User: How does a nanobody grip a surface that mixes charged side chains, exposed backbone and greasy patches? The target is the ribonuclease P protein component from Acidaminococcus.

Target sequence: MPRKNTYTQAHRVKAHEDFQKIHDKGQSVVDGYGVFYFLPSPHDHSQLGTAVGKKLGNAVLRNKIKRRMRETFRQHQYRLKKPVSIVWVARRRLAHAPFAMYETVFLRLAKKAGLL

Starting nanobody: QVQLVESGGGLVQAGGTLKLSCAASGSTSSILNMAWYRQAPGKQRELVASILPEGVTNYADSVKGRFTISKDNAENTLYLRMNSLKPEDTAVYYCKAGTPRGSGSIYYWGQGTQVTVSS

In silico complex, binder last:
């Protein structure tokens, strides 16, 4: 299997400045479940930064949401037609959604963004 | 069609506190995110703090722990409370709002408000 489904430290938006650049200067798409902010990736692979606000729940719940977002990205990043850096902001409806919904949201936002 | 008007700037001594306001009007329901930027003379405009959907906040390292961004959604007003001000915080502070448009974004800027911190 090619490593296009891999999510490692290299696939994370790590630097504070890079995270802010994406959501501040990037393009955005939104639906009832979340927001993608995105820019072309400076690498040969896509990257994900997860953002889950404290008002959505305690640290346990927020970390669960982030893990699900990262797993969804890991499984579906190969569908992206070009390397892209994405900040995925969870909205409240995603916090209450089953894991299967994360795939639907990721692909719907990616399609709205012209990334598929 | 979003208008942003900053206020609350002024002259303050080092160690002091200011609270900046940014009143948003127009199509405010379309705003996804807001931010404060600042520009000192001869410097590039830099991000100070941002607020994203569901209250996700981010801060520049130079202001972390001293500045607090918040938003009053009922009044469509963005705030920046600045504590422990330093001379290097002297700049024009700008409000920015981002709105989605198709697969992209439209950004709106205010006129700016001057903050001067004397030693």
């Amino acid at each position: 299997m090619p490593r296009k489904n891999t999510y490692t430290q290299a696939h994370r938006v790590k630097a504070h400045e890079d995270f802010q650049k994406i959501h501040d200067k990037g393009q955005s798409v939104v639906d009832g479940y979340g927001v993608f902010y995105f820019l072309p990736s400076p690498h040969d692979h896509s990257q994900l930064g997860t953002a889950v606000g404290k008002k959505l729940g305690n640290a346990v719940l927020r970390n669960k949401i982030k893990r699900r977002m990262r797993e969804t990205f890991r499984q579906h990043q190969y569908r992206l037609k070009k390397p892209v850096s994405i900040v995925w902001v969870a909205r409240r409806r995603l916090a209450h959604a089953p894991f299967a919904m994360y795939e639907t949201v990721f692909l719907r936002l990616a399609k709205k963004a012209g990334l598929l | 069609q979003v208008q942003l008007v900053e206020s609350g700037g002024g002259l303050v001594q080092a160690g002091g506190t200011l609270k900046l306001s940014c009143a948003a009007s127009g199509s405010t329901s379309s705003i996804l995110n807001m931010a404060w930027y600042r520009q000192a003379p001869g410097k590039q405009r830099e991000l100070v703090a941002s607020i994203l959907p569901e209250g996700v906040t981010n801060y520049a390292d130079s202001v972390k722990g001293r500045f607090t961004i918040s938003k009053d959604n009922a009044e469509n007003t963005l705030y920046l409370r600045m504590n422990s001000l330093k001379p290097e915080d002297t700049a024009v502070y700008y409000c920015k709002a981002g709105t989605p448009r198709g697969s992209g974004s439209i950004y709106y800027w205010g006129q700016g408000t001057q903050v001067t911190v004397s030693s």

Reply: It must cover the greasy patches while giving buried polar groups partners to replace water. All structures and outcomes here are model predictions, and experiments might disagree. Numbering is sequential along each chain, without antibody conventions. Mutated residues are the binder's; those they contact are the target's.

User: Round one is N33->D, in CDR1, where asparagine rests against target Y37. What is expected relative to the start?

Reply: Binding likely improves, making this the working design. D33 keeps the packing and adds a hydrogen bond to target Y37, plausibly because carboxylate accepts strongly from a tyrosine hydroxyl.

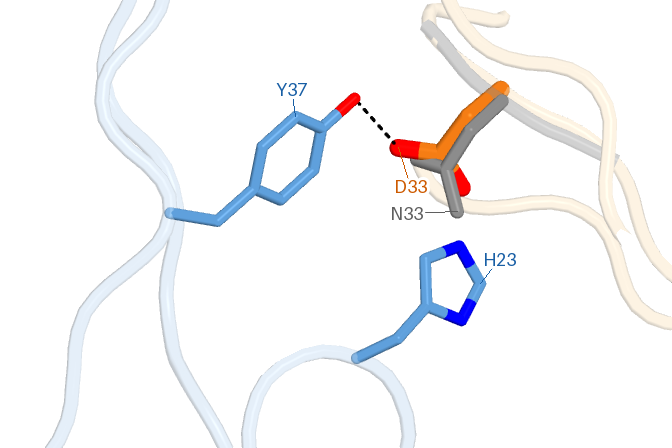
N33->D beside target H23 and Y37, with the old side chain gray, the new orange and target residues blue. Each close-up shows one of several predicted models, with close polar atoms joined by dashes; a bond that most other predictions lack is treated as absent in the text.

User: Next is V56->F/G104->Q/Y107->R. V56 in CDR2 touches A51; in CDR3, G104 grazes Q27 and S28, and Y107 hydrogen-bonds to G26's backbone. What's the outcome?

Reply: A large predicted improvement, and all three carry forward. F56 spreads across F19, A51, V52 and G53. R107 bonds to the backbone of H23, D24 and G26, while Q104 finds no steady partner. Greater burial and added hydrogen bonding may both help, but this round cannot apportion credit.

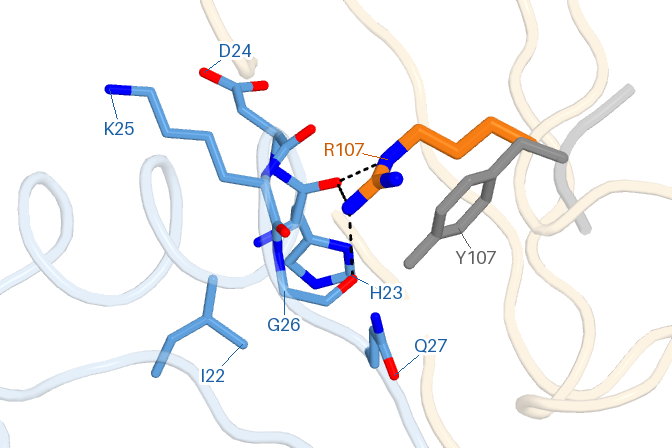
Y107->R beside target H23 through G26.

User: How does F56->M rank, replacing the ring that covers F19, A51, V52 and G53?

Reply: Far below the working design, as modelled. Methionine keeps A51 and G53 but loses F19 and V52, suggesting this patch prefers a broad ring to a flexible chain.

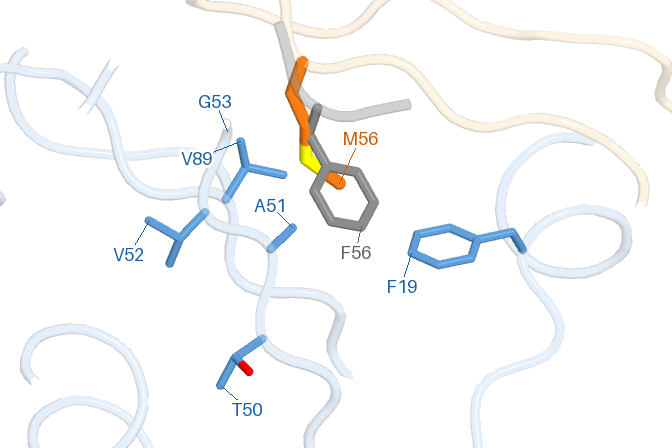
F56->M beside target F19, A51, V52 and G53.

User: I106 in CDR3 has no steady target contact. Does I106->Y damage the interface?

Reply: Yes, binding likely suffers. Tyrosine finds no partner either, and binder framework residue L47 loses its contacts with H16 and its bond to Q20. Any effect seems indirect.

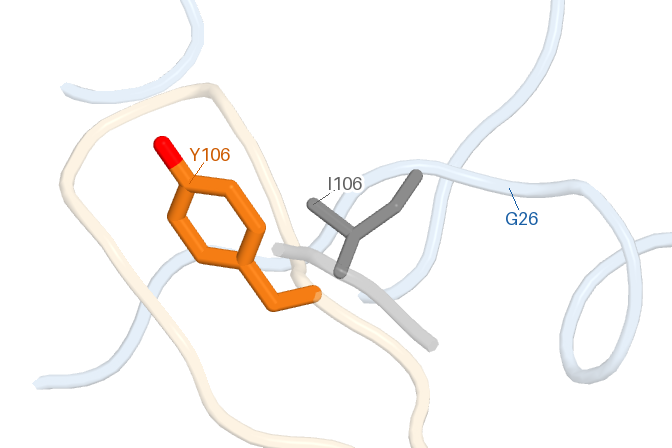
I106->Y near target G26.

User: L52 in CDR2 lies against target Y37 and V89. Would L52->I hurt the grip?

Reply: Yes, it is predicted to weaken it greatly. Isoleucine touches the same residues, but binder P53 loses V89 and binder F56 loses V52. Branching nearer the backbone may displace these neighbors.

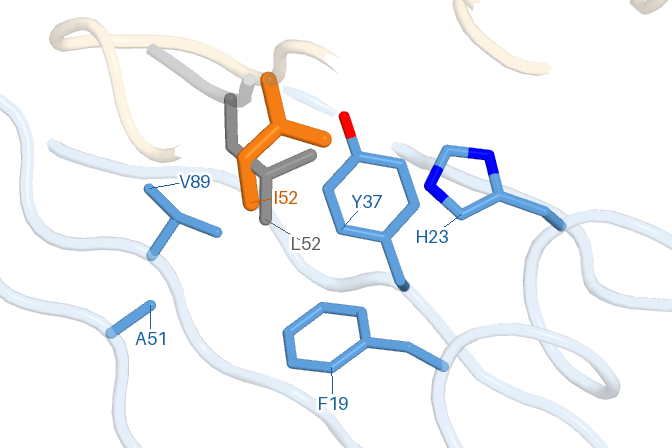
L52->I beside target Y37 and V89.

User: How does P53->L/F56->A/R107->F compare? P53 touches V89, F56 covers the F19 patch, and R107 bonds to backbone around D24.

Reply: Its predicted affinity falls far short. L53 shifts to R91, A56 retains only A51, and F107 leans on D24 without hydrogen bonding. Any of these could contribute.

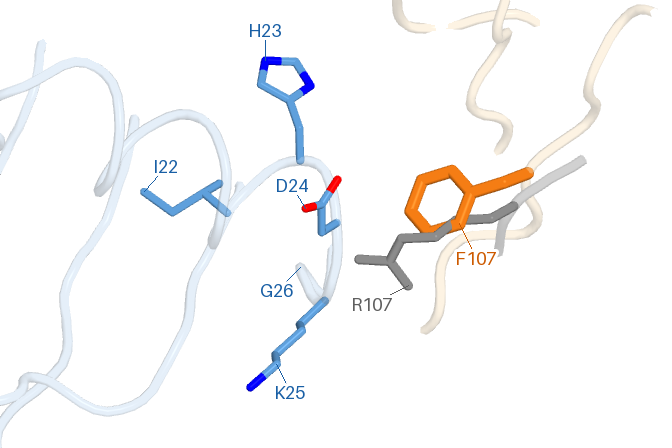
R107->F beside target H23 through G26.

User: K96 in CDR3 hydrogen-bonds to H23's backbone. What is expected of K96->T?

Reply: Binding is likely impaired. Threonine makes no steady contact, presumably being too short, and binder L47 and S50 also let go of H23.

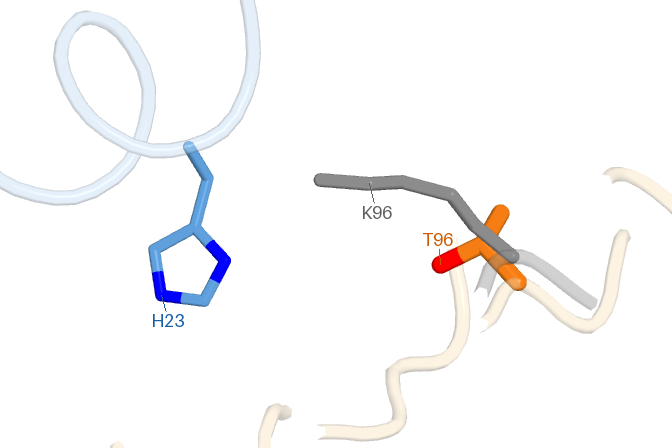
K96->T near target H23.

User: N58 in CDR2 hydrogen-bonds to H16 and touches F19. What comes of N58->K?

Reply: No meaningful shift is predicted, so asparagine stays. Lysine lies against both residues, and its packing may offset the lost bond.

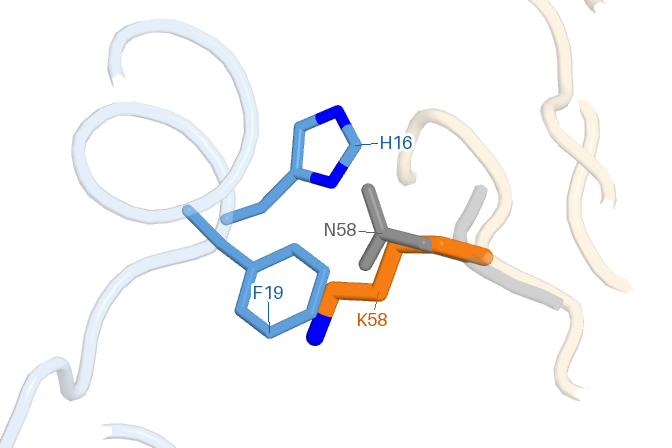
N58->K beside target H16 and F19.

User: Where does S50->D/P53->T/G55->Y rank? In CDR2, S50 bonds to H23, P53 touches V89, and G55 skims G53, K54 and K55.

Reply: Far below the working design in the predictions. D50 and T53 keep those contacts and Y55 meets K55, so the local picture explains little. Burying a charge or losing proline's rigidity might be costly.

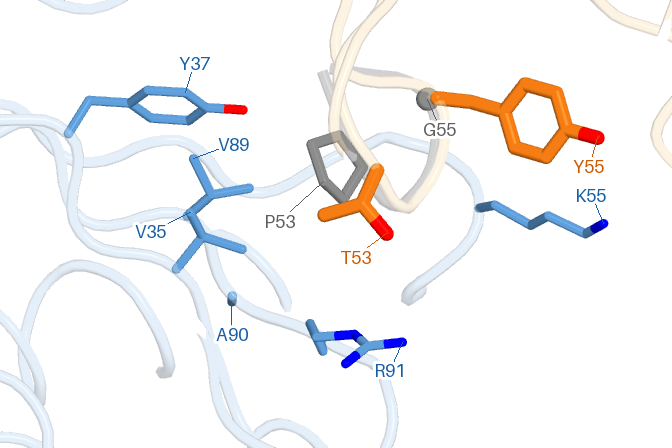
P53->T/G55->Y beside target K55, V89 and R91.

User: Does L32->Y/K96->E/P100->L damage the interface? L32 in CDR1 touches target V35 and Y37, K96 bonds to H23's backbone, and P100 in CDR3 touches V30.

Reply: Yes, binding likely suffers badly. Y32 trades target Y37 for a bond to S28, L100 keeps V30, and E96 has no steady partner. Losing lysine again is a suspect, though not isolated here.

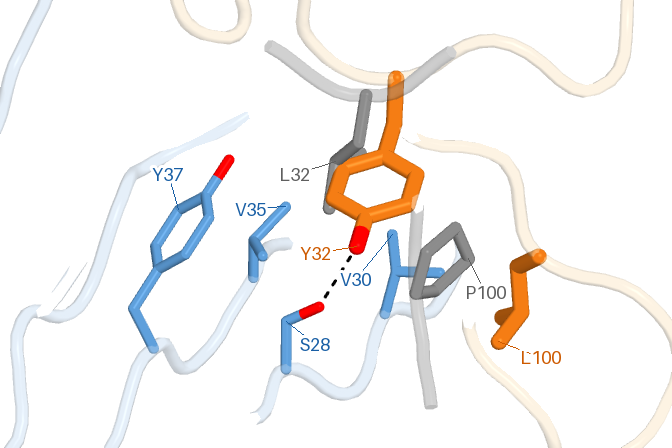
L32->Y/P100->L beside target S28, V30, V35 and Y37.

User: Would L52->F/F56->P/Y59->N hurt the grip? L52 touches target Y37 and V89, F56 covers the F19 patch, and Y59 brushes H16.

Reply: Yes, weaker binding is expected. P56 loses F19, F52 extends to F19 and H23, and N59 still only brushes H16. The new ring may partly replace the old.

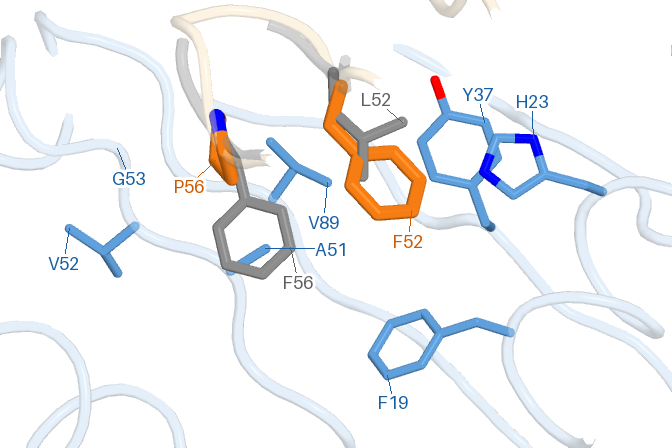
L52->F/F56->P beside target F19, H23, Y37 and A51.

User: G55 only skims G53 through K55. How does G55->A compare?

Reply: Its predicted affinity closely matches the working design's, so glycine stays. The methyl touches K55, apparently burying too little to matter.

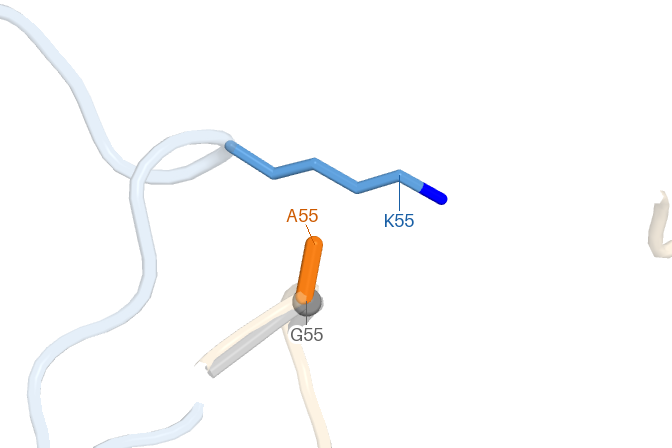
G55->A beside target K55.

User: S103 in CDR3 has no steady contact in the working design. What is expected of S103->T?

Reply: Binding likely improves, and the working design takes this mutation. T103 hydrogen-bonds to Q27, pairs backbone to backbone with S28, and nestles against V29 and A113. Threonine favors extended backbones, which may suit pairing with this strand while its methyl adds packing.

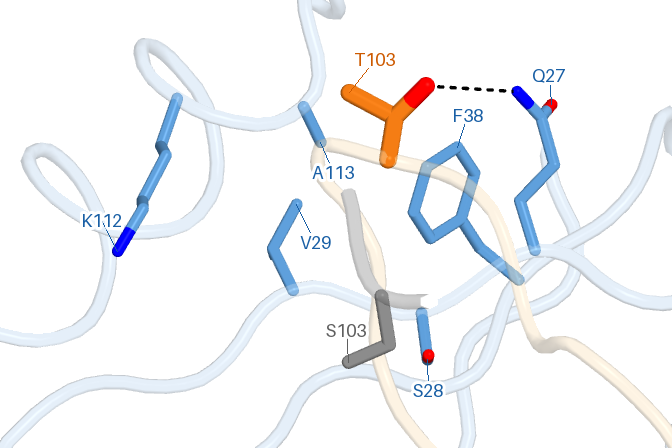
S103->T beside target Q27, S28, V29 and A113, with the old binder laid onto the new pose.

User: What's the outcome of K96->Y/S105->N/R107->E? K96 and R107 bond to backbone around H23, while S105 grazes G26 and S28.

Reply: A large predicted reduction. Y96 rests on H23 and N105 bonds to S28, but E107 hardly reaches D24. Losing both cationic donors probably outweighs the new contacts.

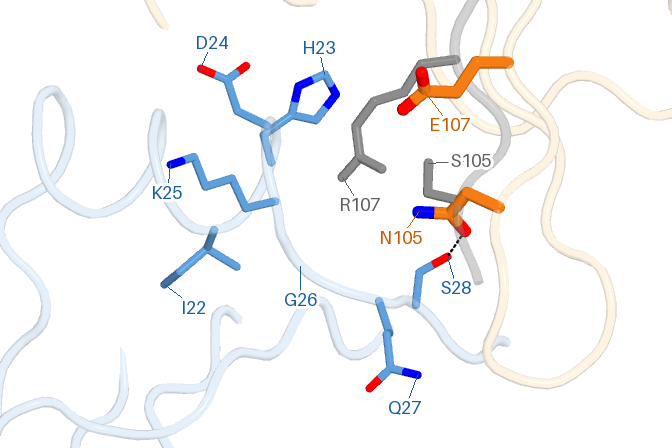
S105->N/R107->E beside target H23 through S28.

User: How does G55->Y rank alone, at the glycine skimming G53 through K55?

Reply: Level with the working design, as computed, so it is not kept. Tyrosine also only skims them. That points toward S50->D or P53->T in round nine, although the background differed slightly.

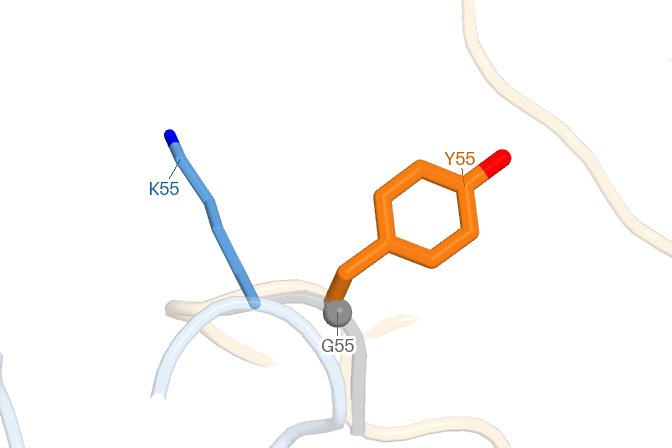
G55->Y near target K55.

User: R107 bonds to the backbone of H23, D24 and G26 and touches K25. Does R107->E alone damage the interface?

Reply: Yes, binding likely suffers severely. Those contacts disappear, leaving a faint touch on D24. Carbonyls at a helix end welcome arginine's donors and positive charge; glutamate offers neither, and D24 may repel it.

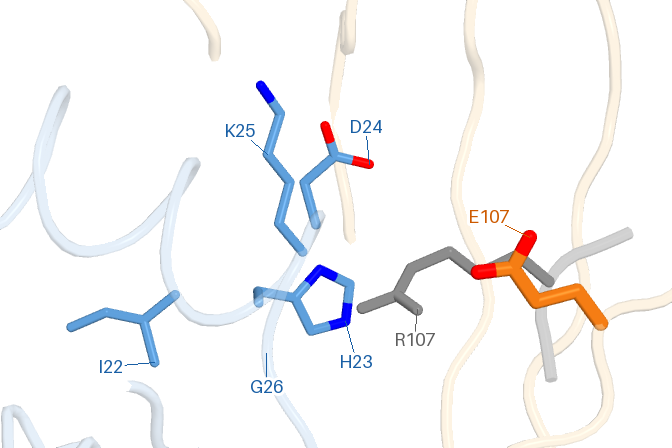
R107->E beside target H23 through G26.

User: Would L52->T hurt the grip, given leucine's contacts with target Y37 and V89?

Reply: Yes, a much weaker grip is predicted. Threonine keeps only V89, and binder L32 and D33 lose their packing against target Y37. Like isoleucine, it branches early, and it is also smaller and polar.

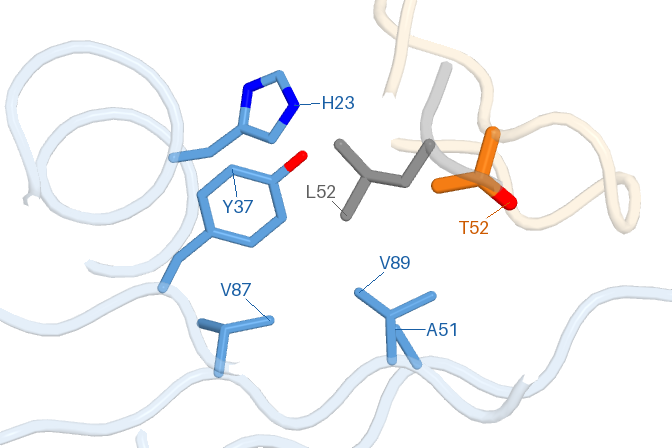
L52->T beside target Y37 and V89.

User: E54 in CDR2 pairs its backbone with K54 and K55 and lies against L56 and R91. How does E54->S compare?

Reply: It falls far short in predicted affinity. The variant yields no reliable bound structure, so its contacts are unknown. Glutamate's length and charge may suit these basic surroundings.

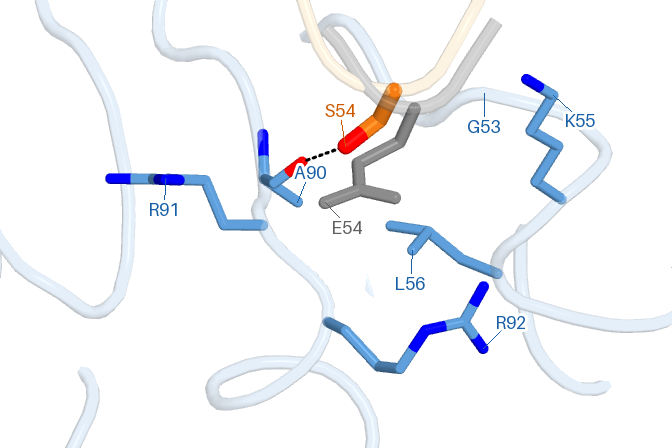
E54->S near target K55, L56, R91 and R92.

User: What is expected of G55->W/N58->L/T103->Q? G55 skims K55, N58 touches F19, and T103 holds Q27, S28, V29 and A113.

Reply: Binding is likely impaired. W55 meets K55 and L58 touches H16, F19 and Q20, while Q103 leaves the strand for K112, keeping A113. Lost strand pairing is a plausible cause, since positions 55 and 58 tolerated other changes, but it is not isolated.

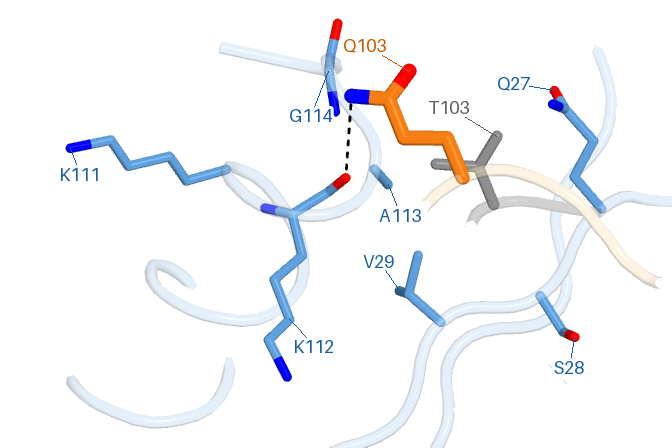
T103->Q beside target Q27, S28, K112 and A113.

User: Which design is best overall, and what does this target want?

Reply: The best carries N33->D/V56->F/S103->T/G104->Q/Y107->R. It is predicted to bind far better than the start, with a confidently modelled interface.

Final sequence: QVQLVESGGGLVQAGGTLKLSCAASGSTSSILDMAWYRQAPGKQRELVASILPEGFTNYADSVKGRFTISKDNAENTLYLRMNSLKPEDTAVYYCKAGTPRGTQSIRYWGQGTQVTVSS

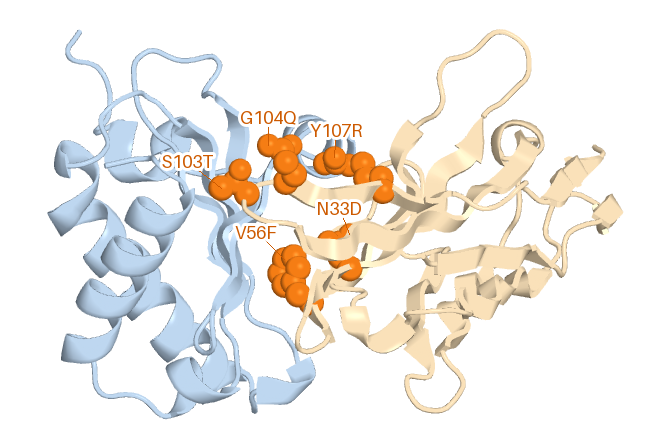
The final complex, target pale blue and binder pale orange, with side chains that differ from the start as orange spheres.

The predictions favor a hydrophobic CDR2 core: phenylalanine at binder position 56 over target F19, A51 and V52, and leucine at 52 against target Y37 and V89. Around it they favor long cationic donors at 96 and 107 for the backbone near target H23, aspartate at 33 for target Y37, threonine at 103 along the Q27 to V29 strand, and glutamate at 54 beside target L56 and R91.

They disfavor early-branching residues at 52, losing the ring at 56, acid at 107, shortening 54 or 96, and tyrosine at 106. Positions 55 and 58 accept some changes without predicted gain, so an added contact alone is no reason to expect tighter binding.